# Designing a minibinder for a Breoghania protein-tyrosine-phosphatase

The target was a protein-tyrosine-phosphatase from Breoghania.

Target sequence: MCNVLFVCPDNAVLGPMAEACLNRAACGEMRAFSAAVHPAGRLHPRVERLLRGRGHATDALQPKSWEIFALPHAPAPDLLIGLGLRLPFVEPEWNGHPQRRHWHLTALDGDPAAGDIPALYQAIKTAVSDFLLDENGPPMRRAG

Starting binder sequence: SLDEIMEELKEMIREEIKRAEKEGDEEARQALRGLWVLVQYAEFIKDPEEKKKYIELVRELFEEYLEKRKKQ

A model of the two together, with the target as the first chain:
């Protein structure tokens, strides 16, 4: 079982959408979470509304620091995926050795909160689908 | 049952989140969001014995959080 952590600028827009999409599509093969280096105070209202309208649960999607996933009993990441940022040089002391990826979202142009949130959601949904079809698939599917 | 214990814990944490938001206590909000991640992870655990042990751990961590809040 693979733990995927999406890391984004503020965990108010991109990460929540990616987490929701992956958890829906993966059907138990993977567990997705999202976090930020500098989390916002709350989930963006339009993101919350869109996700609820698409049938996603939003209870667990409030912004949070990526340092939470380095706590002793937290799910340790197996894969870090950068969304809308490059991962910082200084990372938390993970309980494992995660692999690192970046997703380039063509719909993203500047501040995600100022952008077309439905278009970003669709781009993320496509990126999740491509990821699961093994073009940039989880590390455990490519053992060897 | 484990489902009832989990729901009771979730309700307690949700109420504490509401209090932290009302007080504007950012440190408490971050700690509680961390506890909520652990609750989310517990729901992925399939083995009932492992799930029970993990839920008990989350409850202990929440109680430690509450004790720290009282001392401040």
């Amino acid at each position: 079982m693979c733990n995927v952590l999406f890391v984004c600028p503020d965990n108010a827009v991109l990460g929540p959408m990616a987490e929701a999409c992956l958890n829906r599509a993966a059907c138990g093969e993977m567990r997705a979470f999202s976090a930020a280096v500098h989390p916002a105070g709350r989930l963006h209202p339009r993101v919350e509304r869109l996700l609820r309208g698409r049938g996603h649960a939003t209870d667990a999607l409030q912004p949070k620091s990526w340092e939470i996933f380095a706590l002793p009993h937290a799910p340790a990441p197996d894969l870090l995926i950068g969304l809308g940022l490059r991962l910082p040089f200084v990372e938390p002391e993970w309980n494992g050795h995660p692999q690192r990826r970046h997703w380039h979202l063509t719909a993203l142009d500047g501040d995600p909160a100022a952008g077309d949130i439905p278009a970003l959601y669709q781009a993320i949904k496509t990126a999740v689908s491509d990821f699961l079809l093994d073009e940039n698939g989880p590390p455990m599917r490519r053992a060897g | 049952s484990l489902d009832e214990i989990m729901e009771e814990l979730k309700e307690m944490i949700r109420e504490e989140i509401k209090r932290a938001e009302k007080e504007g206590d950012e440190e408490a909000r971050q700690a509680l969001r961390g506890l909520w991640v652990l609750v989310q992870y517990a729901e992925f655990i399939k083995d009932p014995e492992e799930k029970k042990k993990y839920i008990e751990l989350v409850r202990e961590l929440f109680e430690e959080y509450l004790e720290k809040r009282k001392k401040q």

All structures and binding outcomes described here were predicted by computation, not measured.

## The middle of the binder's helix 2

The substitution V37→Y was predicted to be deleterious compared with the starting design, which remained the template, the best design so far and the basis for the next. V37 had nestled among the target's K64, I68, F69 and P75, whereas the tyrosine design could not be placed reliably on the target. The ring was probably too large for a site that suited valine.

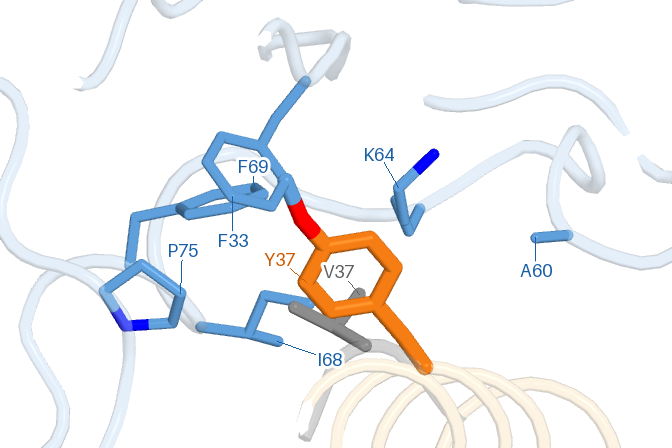
V37→Y near target F33, A60, K64, I68, F69 and P75, with the old side chain gray, the new one orange and target residues blue. These views use one predicted model apiece and draw its polar contacts as dashes; the text counts only contacts that most of the models share.

With R33→L, the binder was predicted to bind more tightly, and this design became the template. Arginine had hydrogen-bonded to the target backbone at G41 and P63 and rested against Q62 and P63. Leucine lay against Q62 and K64 instead. Meanwhile, the binder's R29 gained backbone hydrogen bonds to target A40 and P63, and its Q30 settled against K64. A compact nonpolar side chain may have let these polar neighbors engage the target.

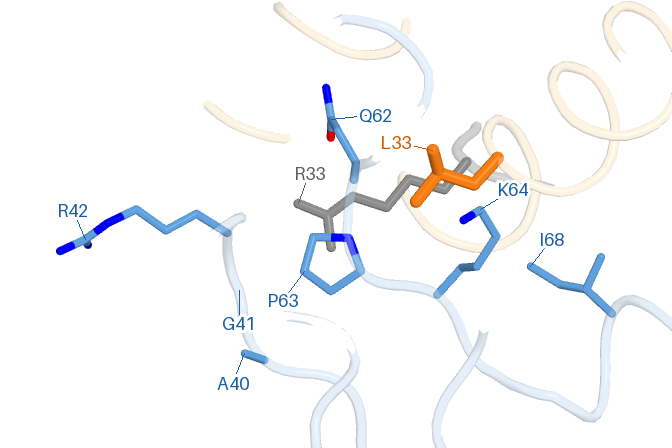
R33→L with target A40, G41, R42, Q62, P63, K64 and I68.

## Binder helices 3 and 2 along the target's loops

L57→T, in helix 3, was predicted to be neutral and was not kept. Threonine leaned on the target's H73 as leucine had, suggesting that a smaller side chain with a methyl group could serve here.

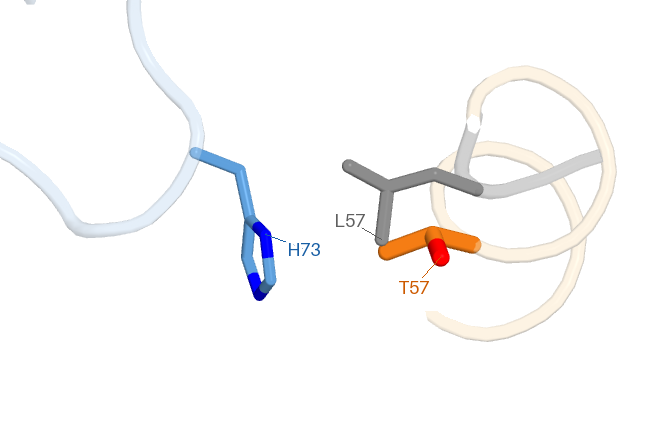
L57→T beside target H73.

At the same position, L57→N was predicted to weaken binding, so leucine stayed. Asparagine only grazed target H73. Its polar amide probably offered the histidine ring less of the nonpolar surface that both leucine and threonine could supply.

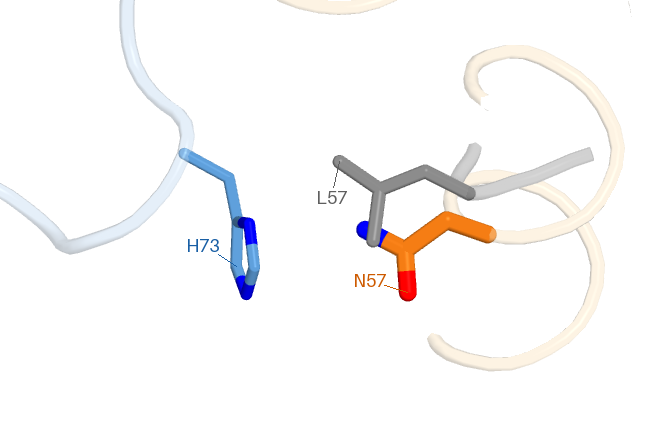
L57→N beside target H73.

The combination of Q30→E, L33→M and K46→N was predicted to be deleterious and was dropped. Q30 had hydrogen-bonded to the target backbone at P63 and S65 and lain against K64, but glutamate merely brushed I68. The binder's R29 also lost its bond to target A40. Methionine kept leucine's contacts, and loop position 46 had no lasting contact in either form. Glutamate, which lacks glutamine's amide donor, was a plausible cause, though its effect was not isolated.

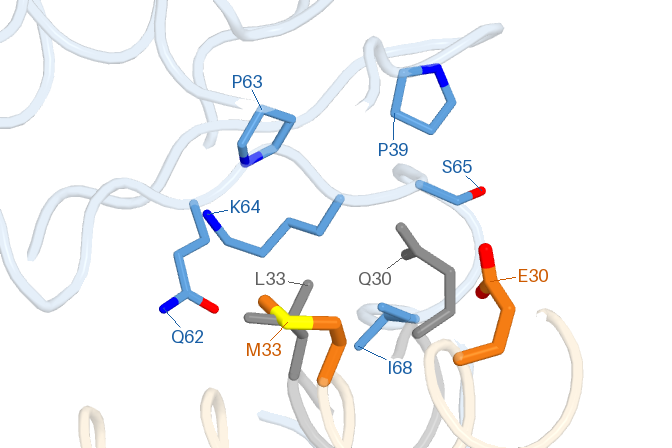
L33→M and Q30→E with target P39, Q62, P63, K64, S65 and I68.

L38→F was predicted to be beneficial and entered the template. Leucine had rested on the target's H73, while phenylalanine spread over L71, A74 and P75. In helix 3, the binder's Y54 came to lie against H73 as L61 left it. The broad ring probably covered this largely nonpolar loop more fully.

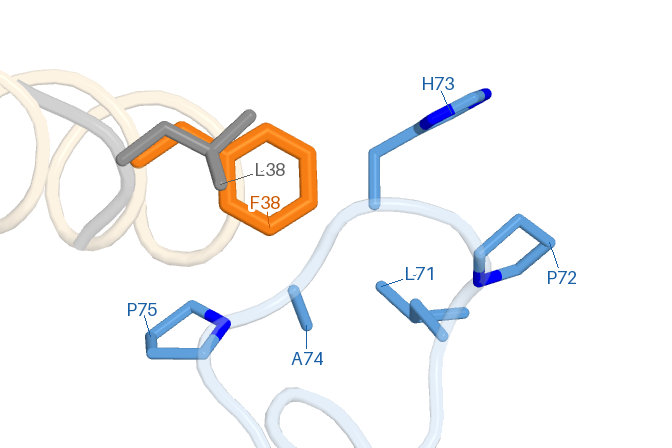
L38→F with target L71, P72, H73, A74 and P75.

A design carrying Y41→H was predicted to bind more tightly and became the template. Tyrosine had touched the target's F33 and P75, and histidine kept only P75. The binder's Q40 moved from target A60 onto F33, and W36 lost contact with D59. The smaller ring may have let the helix sit differently, but the contacts did not clearly explain the gain.

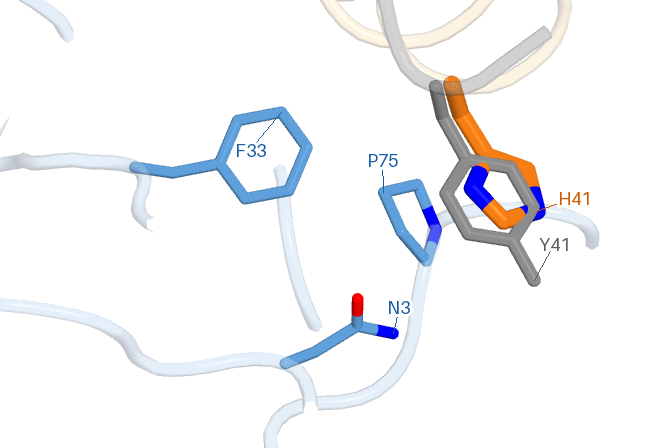
Y41→H with target N3, F33 and P75.

## Helix 1 and the early turns of helix 2

For E21→I, in helix 1, the predicted effect was neutral, and the template was unchanged. Glutamate had only skimmed the target's Q62, and isoleucine made no lasting contact, so there was apparently little to gain or lose.

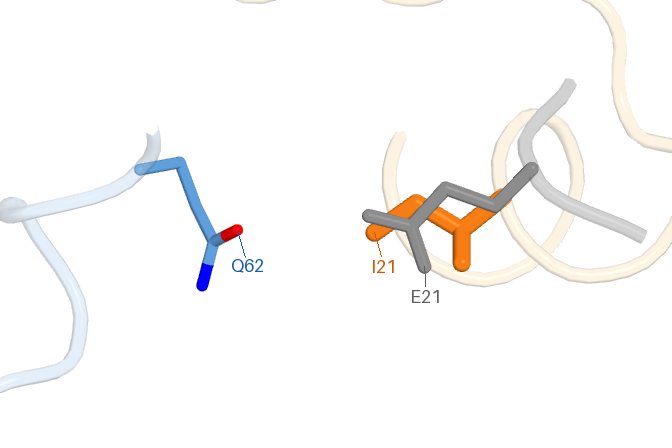
E21→I near target Q62.

G34→Y was predicted to be strongly deleterious and was discarded. Glycine had lain just within reach of the target's I68, and tyrosine pressed against both I68 and L71. However, the binder's V37 lost I68, F38 lost L71, and Y54 no longer rested on H73. The ring appeared to make its own contacts by displacing those of other residues.

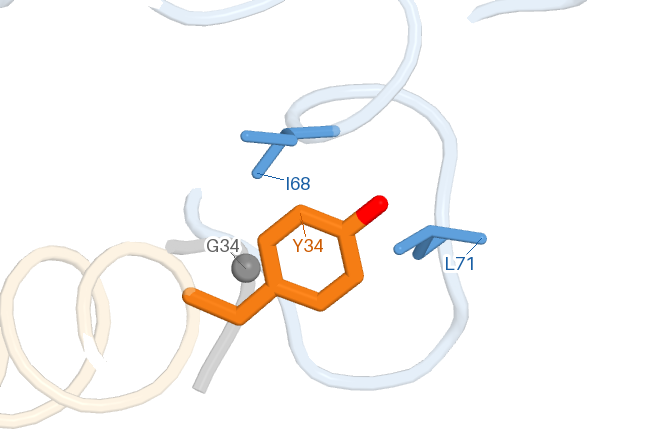
G34→Y with target I68 and L71.

Much weaker binding was predicted for L33→N, so leucine was retained. Asparagine kept the contact with target K64, lost Q62 and hydrogen-bonded to the backbone of P63. The binder's R29 and Q30 both lost their own bonds to P63, and Q30 left K64. Like the original arginine, a polar residue here may have competed with its neighbors for the same backbone.

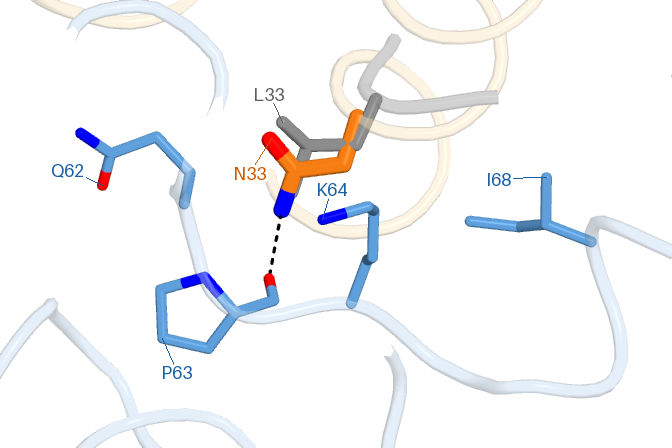
L33→N with target Q62, P63, K64 and I68.

The Q30→I design was predicted to bind much more weakly and was set aside. Isoleucine made only a glancing contact with target I68, replacing glutamine's hold on P63, K64 and S65. The binder's R29 also lost its bonds to A40 and P63 and no longer lay against G41. A renewed contact between binder Q40 and target A60 evidently did not compensate.

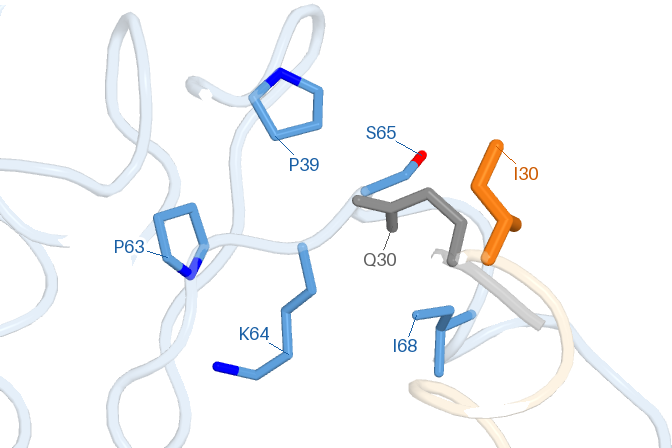
Q30→I with target P39, P63, K64, S65 and I68.

Q30→A was also predicted to be strongly deleterious, and glutamine stayed. Alanine had no persistent contact with the target, and the binder's R29 and Q40 changed just as they had with isoleucine. Bulk alone was therefore an unlikely explanation. Glutamate, isoleucine and alanine all lacked the amide that could both donate and accept backbone hydrogen bonds, and that may also have helped position R29.

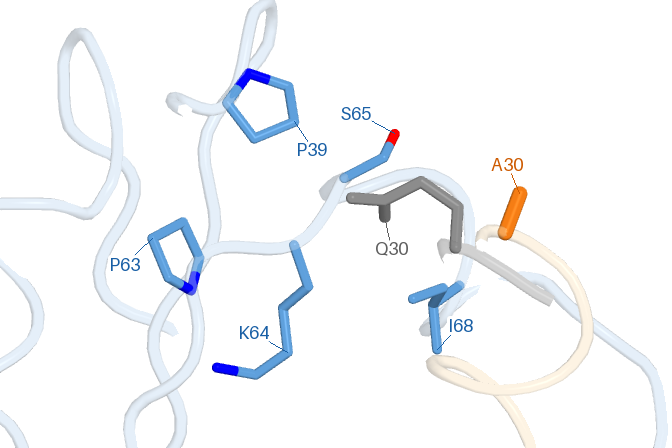
Q30→A with target P39, P63, K64, S65 and I68.

## The target's L71–P75 loop and the region around D59

Together, F38→E, F44→T and L57→I were predicted to weaken binding greatly, and none was carried forward. In this template F38 covered target L71, H73 and A74, of which glutamate kept only H73. T44 retained the contact with target R31 and added M1, while I57 stayed on H73. A charge on the nonpolar loop was a likely cost, but the three effects could not be separated.

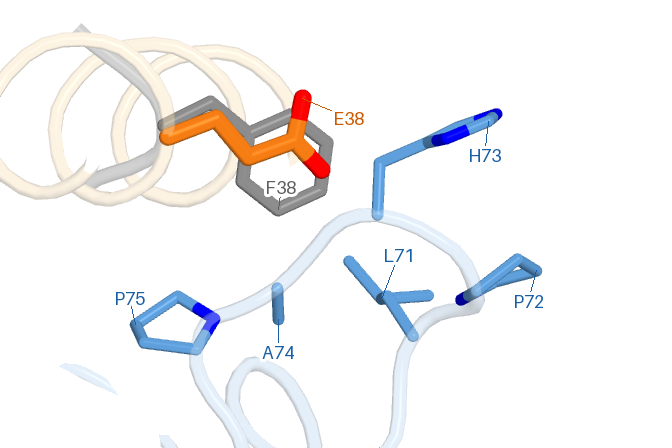
F38→E with target L71, P72, H73, A74 and P75.

G34→R was predicted to be strongly deleterious, leaving the template as it was. Where glycine had been in slight contact with target I68, arginine reached L71. The binder's F38 lost L71, Q30 lost K64, and Q40 lost target F33. As with tyrosine, a large side chain seemed to crowd out its neighbors.

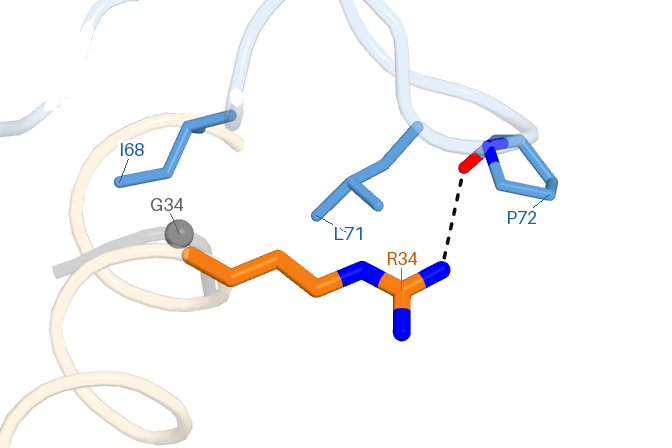
G34→R with target I68, L71 and P72.

On its own, F38→T was predicted to make binding much weaker and was not adopted. Threonine held target H73 but gave up L71 and A74. Although the binder's L61 regained H73, V37 lost target F33 and P75, and Q40 also lost F33. Leucine, glutamate and threonine had each fallen short of phenylalanine's coverage, suggesting that the loop favored a broad hydrophobic side chain.

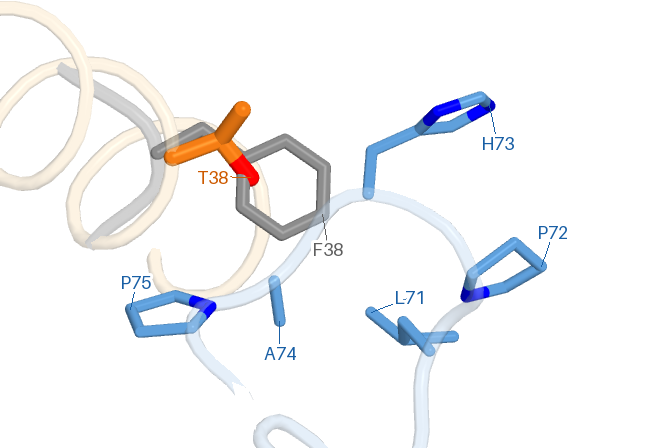
F38→T with target L71, P72, H73, A74 and P75.

In helix 1, R14→Q was predicted to be neutral, so arginine remained. Its salt bridge with the target's D59 gave way to a hydrogen bond with Q62. Either one polar contact replaced the other adequately, or neither contributed much.

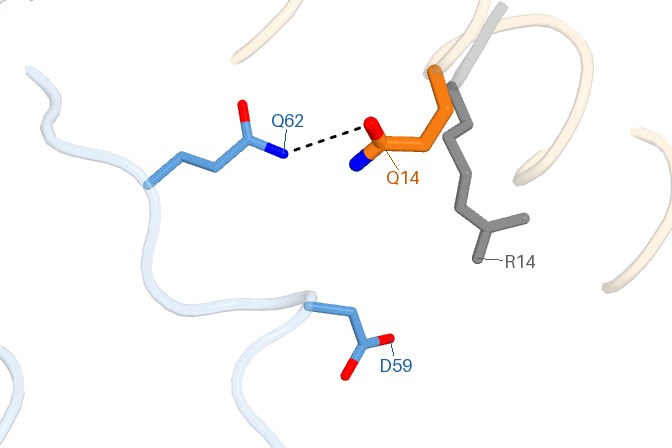
R14→Q with target D59 and Q62.

A design combining M12→Q, G34→A and Y54→Q was predicted to bind more tightly and became the template. Position 12 had no sustained target contact before or after. A34 sat against target I68, which glycine had scarcely reached. Q54 kept tyrosine's hydrogen bond to the H73 backbone but no longer lay against that residue. The binder's H41 gained target A74, while V37 lost target F33. Alanine may have filled a small gap and steadied the helix, but no single substitution could be credited.

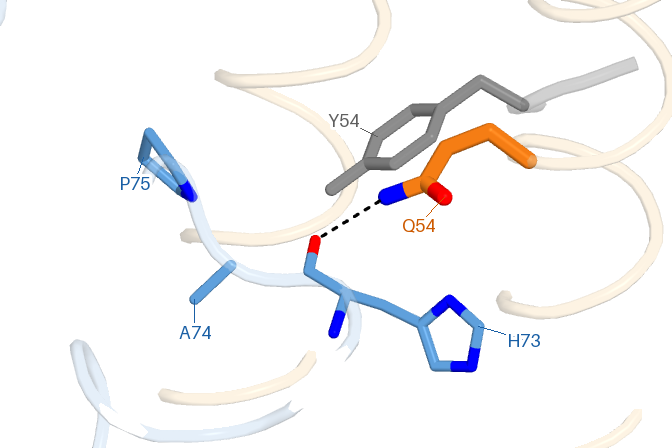
Y54→Q with target H73, A74 and P75.

## The complex as a whole

That design was the best overall, carrying M12→Q, R33→L, G34→A, L38→F, Y41→H and Y54→Q. It was predicted to bind much more tightly than the starting design, with a confidently modelled interface.

Final binder sequence: SLDEIMEELKEQIREEIKRAEKEGDEEARQALLALWVFVQHAEFIKDPEEKKKQIELVRELFEEYLEKRKKQ

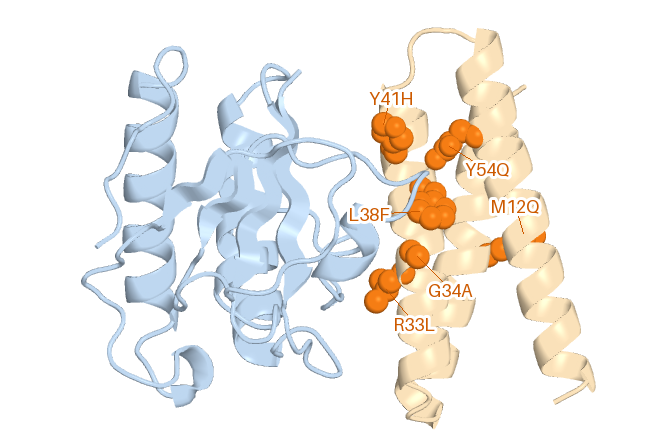
The final complex, with the target pale blue, the binder pale orange and the side chains that differ from the start shown as orange spheres.

## What the target wants from a binder

The predictions favored an interface carried by the binder's helix 2. At one end, R29 hydrogen-bonded to the target backbone at A40, G41 and P63, and Q30 did so at P63 and S65. Glutamine was preferred at position 30, with nonpolar leucine beside it at 33, against target Q62 and K64.

In the middle, size seemed to matter most. Binder position 34 suited glycine or alanine next to target I68, and 37 suited valine among K64, I68, F69 and P75. Position 38 favored phenylalanine across the L71–A74 loop. Histidine was preferred to tyrosine at 41, where it ultimately touched A74 and P75 and hydrogen-bonded to target R31. The binder's W36, Q40 and F44 also met the target but were never varied alone.

At the edges, target H73 accepted a backbone hydrogen bond with tyrosine or glutamine at binder position 54, and contact from leucine or threonine at 57. Binder positions 14 and 21 tolerated the substitutions tried.

The predictions argued against bulky residues at binder positions 34 and 37, removing the amide at 30, a small polar residue at 38, and asparagine at 33 or 57. They also disfavored several substitutions that made new contacts while their neighbors lost existing ones.